# Designing an antibody against a cytoplasmic protein

The target is a cytoplasmic protein, or possibly one domain of it. Its site combines a short helical stretch, several strands and loops rich in charged residues.

Target sequence: MRDNDPLVTNPELYTLIFENDRVRVLRYLDHPGDRTAPHSHPDSVMVTLSDFTRRITAGEREVEVDLPAGQARWVAAQQHAGENIGTSRTHSIFIELKEPQPAHLTTPIDTIGPTSH

Starting antibody Fv: VH: DVQLQESGPSLVKPSQTLSLTCSVTGDSITRLRWSWIRKFPGNRLEYMGYVGRRGNTYYNPSLKSRISITRDTSKNQYYLDLNSVTTEDTATYYCANLNLDYWGQGTLVTVSA VL: DIVLTQSPATLSVTPGNSVSLSCRASQSIEDLLHWYQQKSHESPRLLIKFANLLQSGIPSRFSGSGSGTDFTLSINSVETEDFGMYFCQQDDSAPKTFGGGTKLEIK

This is the structural model for those sequences.
């Protein structure tokens, strides 16, 4: 059990849906004004189930993310915290990958969250 | 394991303030958000509100002018104050975490002249 | 507030038979519906989250289904320990609200 695991750091907001040898699938649910403690995700696909607006921070960097329901987005491995700054709930599914990151990626992928370039 | 225990008077007179304490053991109350719920005679449940990690609160609009939920992190306790009670506030009062998966045993409070 | 209507109010069953309990929401709440059991003189016990996610330690004879406005809790082969009150609760909109309950009793 890792200290920065979302299920440990944010047990009110993340719920385990299922887990196998290849993926772990989490539900994330919050309401306006909710904030997470800092936590880590591996490379993940996030599927949005609601429209939402969030402030996502990593260290001193932050971005604001405004997404409609029904999207699938890449979340590169990162440690971050988030706040619901919108007027509706944040409801999403994270599909966390257990395979290691490839040494090189040949195709750029846009990611959710602050980037370092 | 997290355990919750309600305490306070079982009888309160109309127009007084109902004050209850929830004692939490097995974890620090600063890690989660903490709720009050009540169950009226006839099995109707009402979510009353919560106190959050930074001391921020949410109150059910039906109770907004009468309810206060506070906490004392040094005692690992949180509190319900319900002002200006009437006989219609007679209920079993529960403390619980925000997601309602840990509940106290409940305490019956009767409001009677 | 979102109103949850549970039916029937009372359900009498012989142990060994299967039952279904209904919860209907006044507007769509997607799958944000949870089920609780409460026996006499006990606190509510969470059975199912998010309409169909069975909680750890809950017997597999319990299951849930539905989305939107219509939800069902099913108990396959009711056991004597299952008698008591059952409540649904929604988490879509504040305040959290509960159904009026279904009493499951021995026939």
């Amino acid at each position: 059990m890792r200290d920065n695991d979302p299920l440990v750091t944010n047990p009110e907001l993340y719920t385990l849906i299922f887990e196998n040898d290849r993926v772990r699938v989490l539900r994330y649910l919050d309401h306006p004004g909710d904030r997470t403690a800092p936590h880590s995700h591996p490379d993940s696909v996030m599927v949005t189930l609601s429209d939402f607006t969030r402030r996502i921070t990593a260290g001193e960097r932050e971005v604001e993310v405004d997404l409609p329901a029904g999207q699938a987005r890449w979340v590169a491995a990162q440690q971050h915290a988030g706040e619901n700054i919108g007027t509706s709930r944040t409801h999403s599914i994270f599909i966390e990958l257990k395979e290691p990151q490839p040494a090189h990626l040949t195709t750029p992928i846009d990611t959710i969250g602050p980037t370092s370039h | 394991d997290v355990q919750l225990q309600e305490s306070g008077p079982s009888l309160v007179k109309p127009s007084q303030t109902l004050s209850l304490t929830c004692s939490v053991t097995g974890d620090s109350i600063t890690r989660l958000r903490w709720s009050w719920i009540r169950k009226f005679p006839g099995n109707r449940l009402e979510y009353m509100g919560y106190v959050g990690r930074r001391g921020n609160t949410y109150y059910n609009p039906s109770l907004k002018s009468r309810i206060s939920i506070t906490r004392d992190t040094s005692k690992n306790q949180y509190y319900l104050d319900l002002n200006s009670v009437t006989t219609e506030d007679t209920a079993t009062y529960y403390c619980a975490n925000l997601n309602l998966d840990y509940w106290g045993q409940g305490t019956l409070v009767t409001v009677s002249a | 507030d979102i109103v949850l209507t549970q039916s029937p109010a009372t359900l009498s069953v012989t142990p060994g038979n299967s039952v279904s309990l209904s919860c209907r929401a006044s507007q769509s709440i997607e799958d944000l519906l949870h089920w609780y059991q409460q026996k006499s003189h006990e606190s509510p016990r969470l059975l199912i989250k998010f309409a169909n996610l069975l909680q750890s330690g809950i017997p597999s004879r319990f299951s849930g289904s539905g989305s939107g406005t219509d939800f069902t809790l099913s108990i396959n082969s009711v056991e004597t320990e299952d008698f008591g009150m059952y409540f649904c609760q929604q988490d879509d909109s504040a305040p959290k609200t509960f159904g009026g309950g279904t009493k499951l009793e021995i026939k």

The binder's heavy and light chains carry the prefixes H: and L:, with sequential numbering along each chain. Unprefixed residues, such as histidine H31, belong to the target. Every structure and binding effect here is computed, not measured.

Each candidate is made from the incumbent, the best design so far, and compared with it.

## Light-chain CDR2 and the target's strands

Does binding survive R to V at position H:31 and F to I at L:50?

Result: No, it is predicted to weaken sharply. In the starting design, H:R31 hydrogen-bonds to the V8 backbone and L:F50 lies against T15, R27 and L29. The candidate has no reliable pose, so its contacts are unknown.

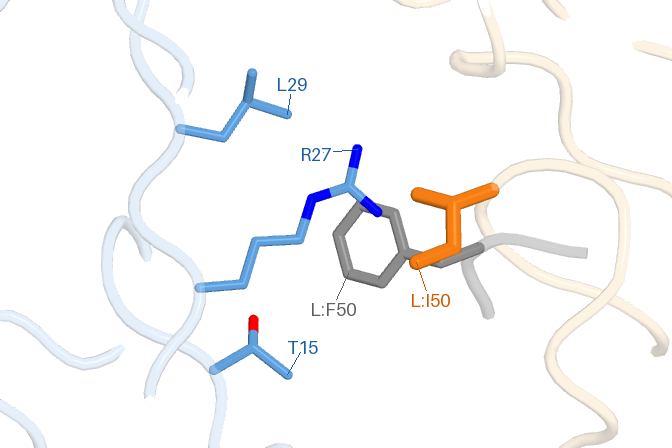
F to I at L:50 beside T15, R27 and L29, with the old side chain gray, the new one orange and target residues blue. These views use one predicted model apiece and draw its polar contacts as dashes; a bond that most other predictions lack is treated as absent in the text.

How would L to Q at H:98 and F to D at L:50 affect the interaction?

Result: They would weaken it greatly, the prediction says. H:L98 rests on E12 in the incumbent. Both changes make a hydrophobic contact residue polar, and no dependable pose emerges, even though aspartate could in principle pair with R27.

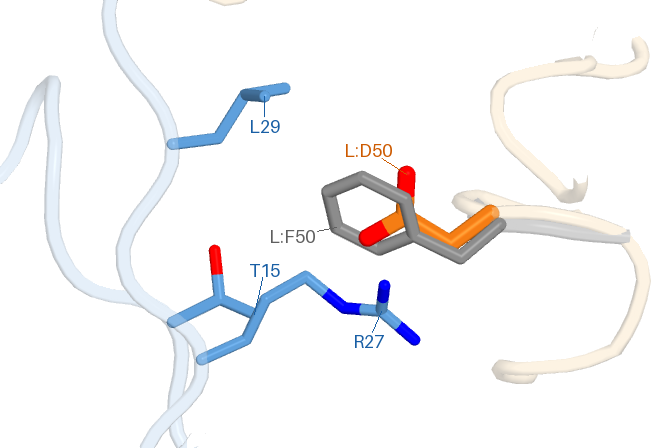
F to D at L:50, laid onto the earlier design's pose, with T15, R27 and L29.

If L to H at H:98, F to Q at L:50 and D to K at L:92 were the only differences, would binding stay the same?

Result: No, predicted binding falls steeply. The pose is uncertain. Besides the loss of two hydrophobic side chains, lysine replaces an acid that pairs with R89 and might repel it.

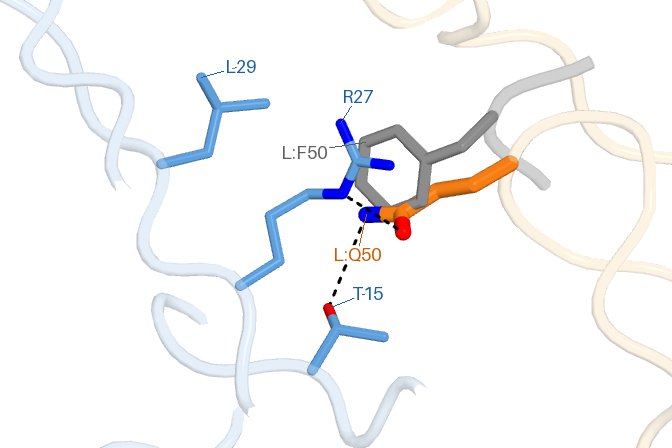
F to Q at L:50 with T15, R27 and L29.

After F to H at L:50, D to E at L:91 and D to W at L:92, is binding more or less avid?

Result: Much less avid, by prediction, again without a trustworthy pose. Histidine is smaller and more polar than phenylalanine, and tryptophan cannot keep the R89 salt bridge. L:D91 only grazes L29 and H31 in the incumbent.

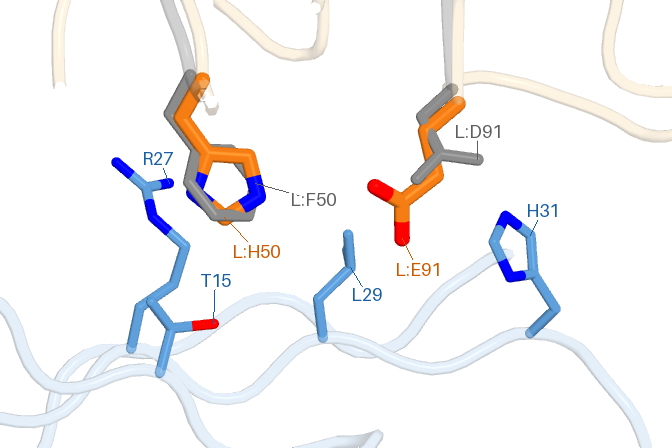
F to H at L:50 and D to E at L:91, with T15, R27, L29 and H31.

## Light-chain CDR1 and CDR3

Does the antibody bind better with L to I at L:32 and A to R at L:94?

Result: Yes, predicted binding improves. L:I32 packs against L29 and H91, where leucine met L29 and R89. L:A94 makes no lasting contact, but arginine reaches H31, hydrogen-bonds to the P32 backbone and forms a salt bridge with D34. That reach plausibly helps, though neither change is tested alone. Both enter the incumbent.

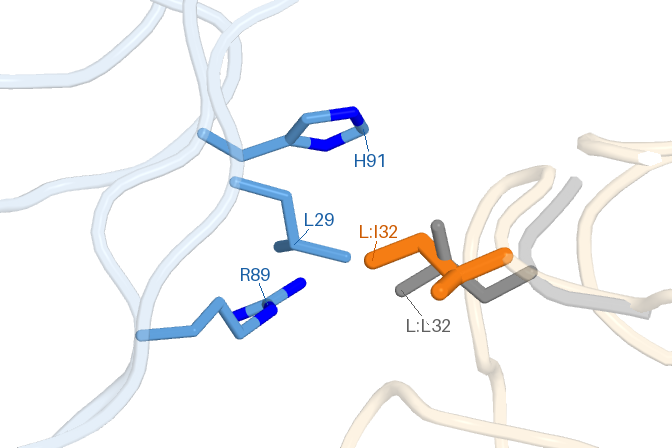
L to I at L:32 with L29, R89 and H91.

Would a candidate with I to L at L:32 and D to T at L:91 be preferred?

Result: No, the incumbent is predicted to bind far better. Leucine keeps L29 and H91 and adds R89, while threonine retains the backbone hydrogen bond from L:91 to H31. These contacts do not explain the drop.

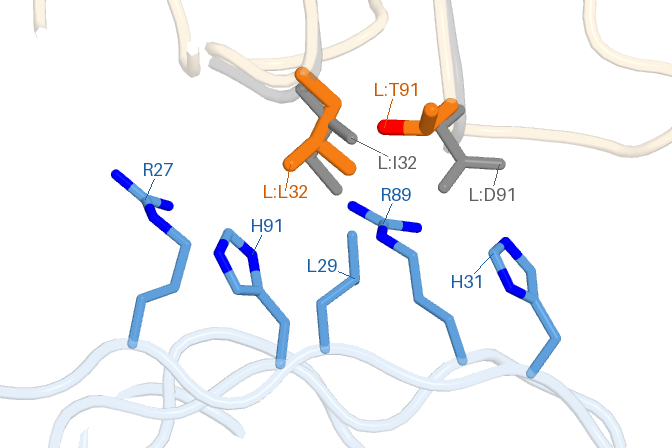
I to L at L:32 and D to T at L:91, with R27, L29, H31, R89 and H91.

Does binding survive R to Q at H:31, E to L at L:30 and D to V at L:91?

Result: No, modelled binding weakens greatly. Leucine gives up the salt bridge to R89 and hydrogen bond to H91 that L:E30 makes, and only brushes both residues. H:31 loses a faint touch on P11. Valine keeps the backbone bond to H31, but this second loss of L:D91 suggests its side chain matters.

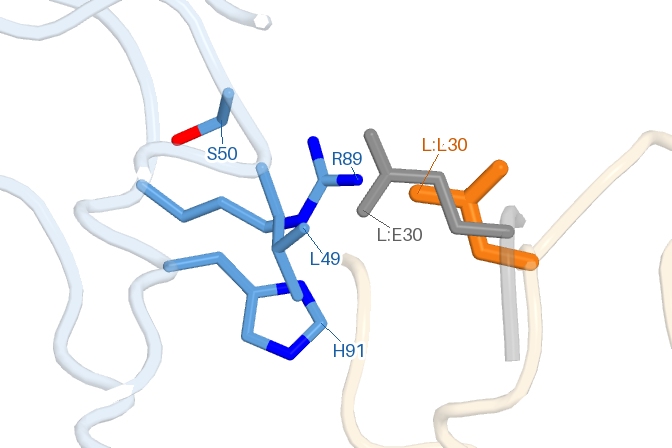
E to L at L:30 with L49, S50, R89 and H91.

## Heavy-chain CDR1 and CDR2 with the light-chain loops

How would R to H at H:33 and F to Y at L:50 affect the interaction?

Result: They would likely leave predicted binding unchanged, so the incumbent stays. Tyrosine covers T15, R27 and L29 just as phenylalanine does, suggesting that the shared ring is what counts. H:H33 loses arginine's salt bridges to E12 and D34 but still packs against E12 and hydrogen-bonds to it.

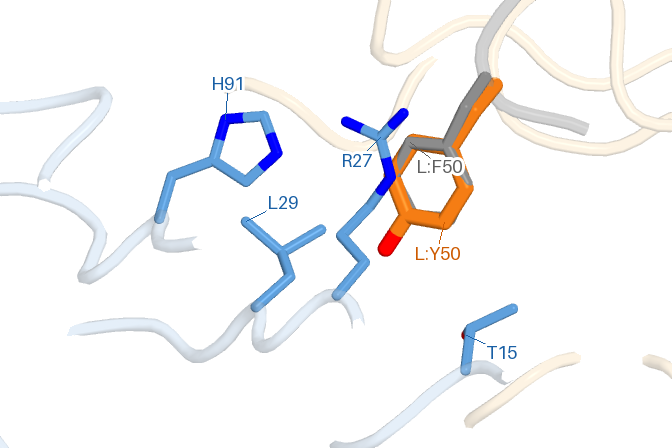
F to Y at L:50 with T15, R27, L29 and H91.

If R to K at H:53, I to L at L:32 and R to V at L:94 were the only differences, would binding stay the same?

Result: No, it is predicted to decrease. Valine still touches H31 but cannot make arginine's bonds to P32 and D34, a plausible cost. Leucine again adds R89, and H:53 stays peripheral.

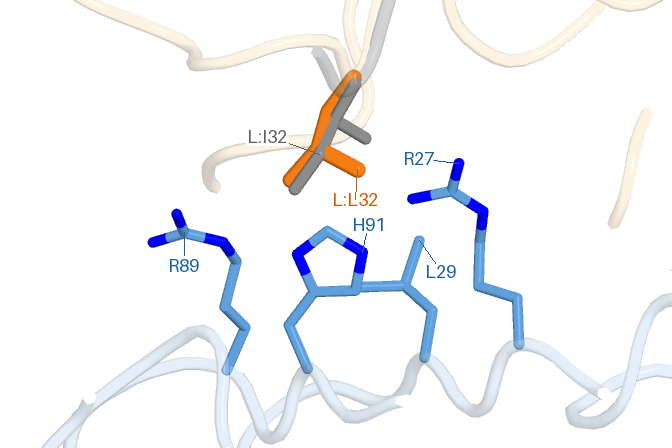
I to L at L:32 with R27, L29, R89 and H91.

After R to S at H:54 and E to Y at L:30, is binding more or less avid?

Result: Apparently neither; predicted binding is about the same, and the incumbent stands. Serine removes a positive charge near R35. Tyrosine trades the R89 salt bridge and H91 hydrogen bond for packing on L49 and H91. Gains and losses may cancel.

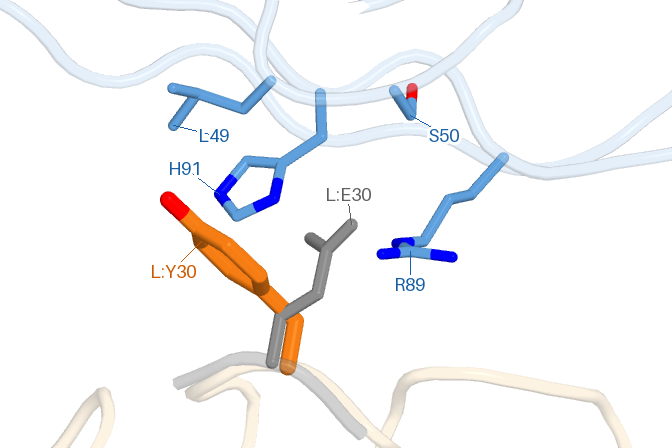
E to Y at L:30 with L49, S50, R89 and H91.

## Heavy-chain CDR3 and light-chain CDR2

Does the antibody bind better with N to G at H:99, F to Q at L:50 and L to Y at L:53?

Result: No, far worse in the prediction, with no reliable pose. Glycine lacks the side chain that H:N99 offers the E12 backbone, and the ring at L:50 is gone. L:L53 only skims T15, L16 and I17 in the incumbent.

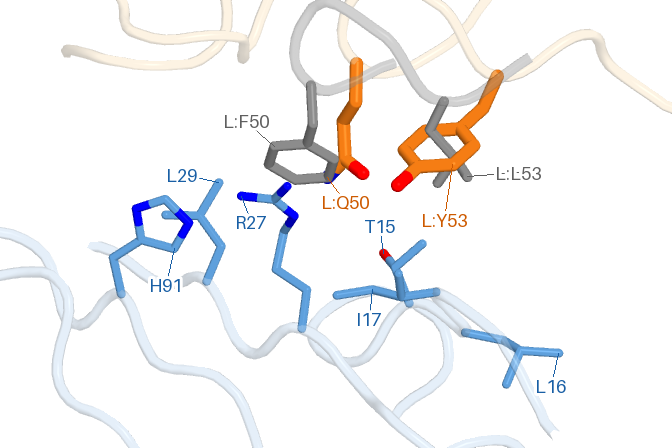
F to Q at L:50 and L to Y at L:53, with T15, L16, I17, R27, L29 and H91.

Would a candidate with L to Y at H:98, N to Y at L:52 and S to E at L:93 be preferred?

Result: Yes, it is predicted to bind better, and all three changes carry forward. H:Y98 grazes E12 and H31, where leucine packed on E12. L:52 and L:93, previously without steady contacts, now brush I17 and R27, and H31, respectively. H:R53 gains a hydrogen bond to the T9 backbone, while H:N99 swaps its bond to E12 for packing. These small shifts offer no clear explanation.

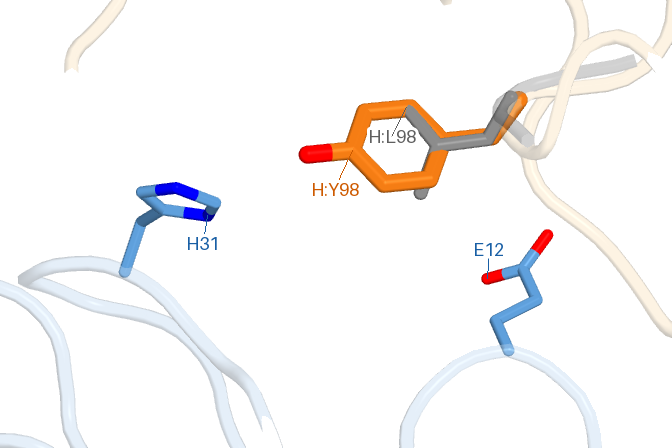
L to Y at H:98 with E12 and H31.

Does binding survive Y to K at H:50, N to Y at H:99 and F to T at L:50?

Result: No, computed binding drops sharply and the pose is uncertain. H:Y50 sits lightly against D34 and H:N99 against E12 in the incumbent. Threonine is probably too small to cover the patch under L:F50, though any of the changes could contribute.

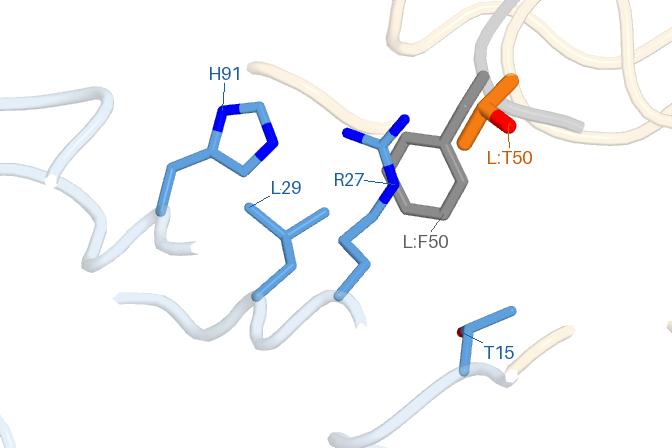
F to T at L:50 with T15, R27, L29 and H91.

## Around the target's R89 and H91

How would E to D at L:30, L to M at L:53 and D to S at L:92 affect the interaction?

Result: They would strengthen it, by prediction, and this candidate becomes the incumbent. The shorter L:D30 keeps the R89 salt bridge and H91 hydrogen bond and adds packing on H91. L:S92 gives up aspartate's contacts with R89 and bonds to H31 through its backbone. L:M53 remains marginal. One well-placed acid may be enough for R89.

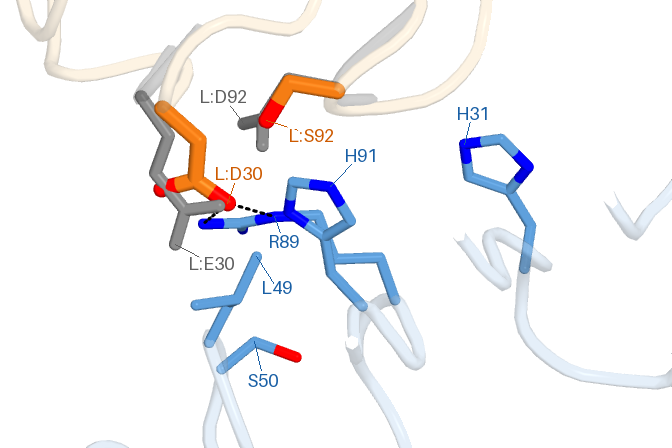
E to D at L:30 and D to S at L:92, with H31, L49, S50, R89 and H91.

If D to G at L:30, F to L at L:50 and E to Y at L:93 were the only differences, would binding stay the same?

Result: No, a large decrease is predicted. Glycine loses the hold on R89 and H91. Leucine keeps T15 and R27 but misses L29, while L:93 still only grazes H31. Both lost contacts plausibly count.

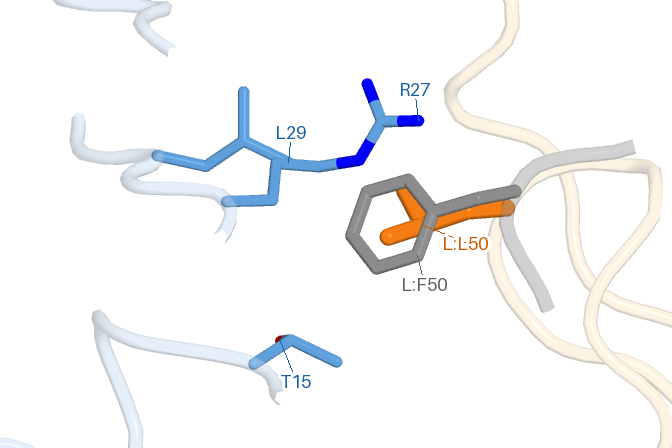
F to L at L:50 with T15, R27 and L29.

After D to N at L:30, I to F at L:32 and S to G at L:92, is binding more or less avid?

Result: Far less avid, the model suggests. Asparagine resembles aspartate without its charge and holds neither R89 nor H91. L:F32 keeps isoleucine's partners, but the backbone bonds of L:91 and L:92 move from H31 to R89, and L:R94 lets go of P32, hinting that the loop shifts.

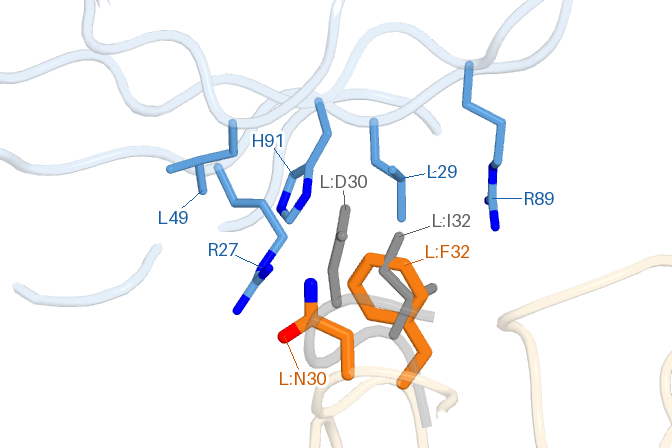
I to F at L:32 and D to N at L:30, with R27, L29, L49, R89 and H91.

Does the antibody bind better with L to R at H:32, R to D at H:54 and S to Q at L:92?

Result: No, it is predicted to bind much worse. H:D54 gains a salt bridge with R35, and L:Q92 leaves H31 to bond with and pack on R89. However, H:R32 loses leucine's packing on E12 and L:D30 loses H91, which may outweigh those gains.

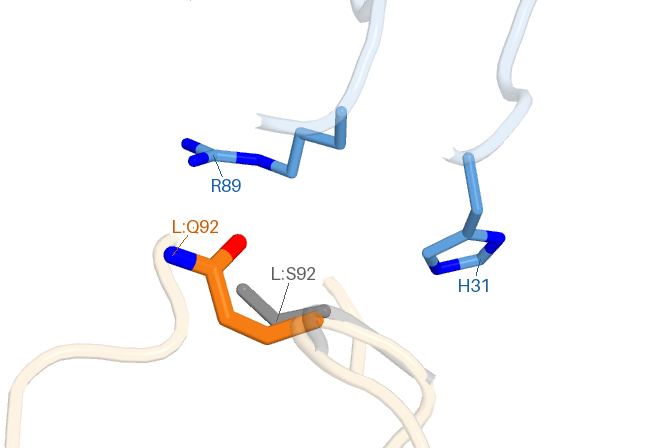
S to Q at L:92 with H31 and R89.

## The whole interface

The best design is the incumbent that introduces L:D30, L:M53 and L:S92. It also carries H:Y98, L:I32, L:Y52, L:E93 and L:R94. It has a confidently modelled interface and is predicted to bind far better than the start.

Final sequence: VH: DVQLQESGPSLVKPSQTLSLTCSVTGDSITRLRWSWIRKFPGNRLEYMGYVGRRGNTYYNPSLKSRISITRDTSKNQYYLDLNSVTTEDTATYYCANYNLDYWGQGTLVTVSA VL: DIVLTQSPATLSVTPGNSVSLSCRASQSIDDILHWYQQKSHESPRLLIKFAYMLQSGIPSRFSGSGSGTDFTLSINSVETEDFGMYFCQQDSERPKTFGGGTKLEIK

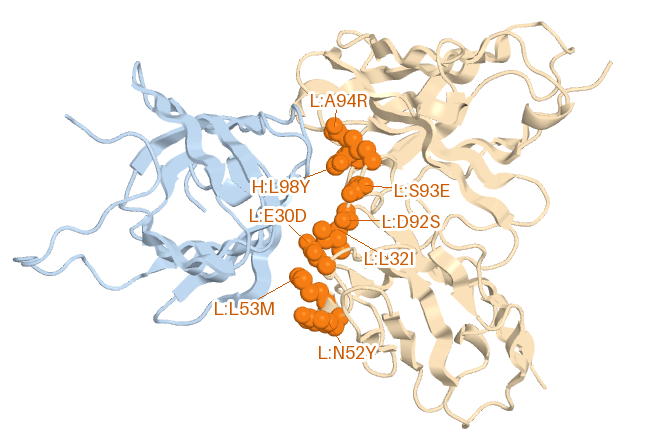
The final complex, with the target pale blue, the binder pale orange and side chains that differ from the start as orange spheres.

## What this target wants

The predictions favor phenylalanine or tyrosine at L:50, covering T15, R27 and L29, with L:D31 pairing with R27. They favor aspartate at L:30 for R89 and H91, though tyrosine appears tolerable. Isoleucine suits L:32 against L29 and H91, and arginine at L:94 reaches H31, P32 and D34. L:D91 and L:S92 hold H31 through their backbones. On the heavy chain, H:L32, H:R33 and H:Y98 gather around E12, and H:R53 bonds to the T9 backbone.

The predictions argue against aliphatic or smaller polar residues at L:50, against leucine, glycine or asparagine at L:30, and against replacing L:D91 or L:R94. A new salt bridge does not guarantee a predicted gain. Since every candidate combines changes, these preferences are inferences, best supported at L:50.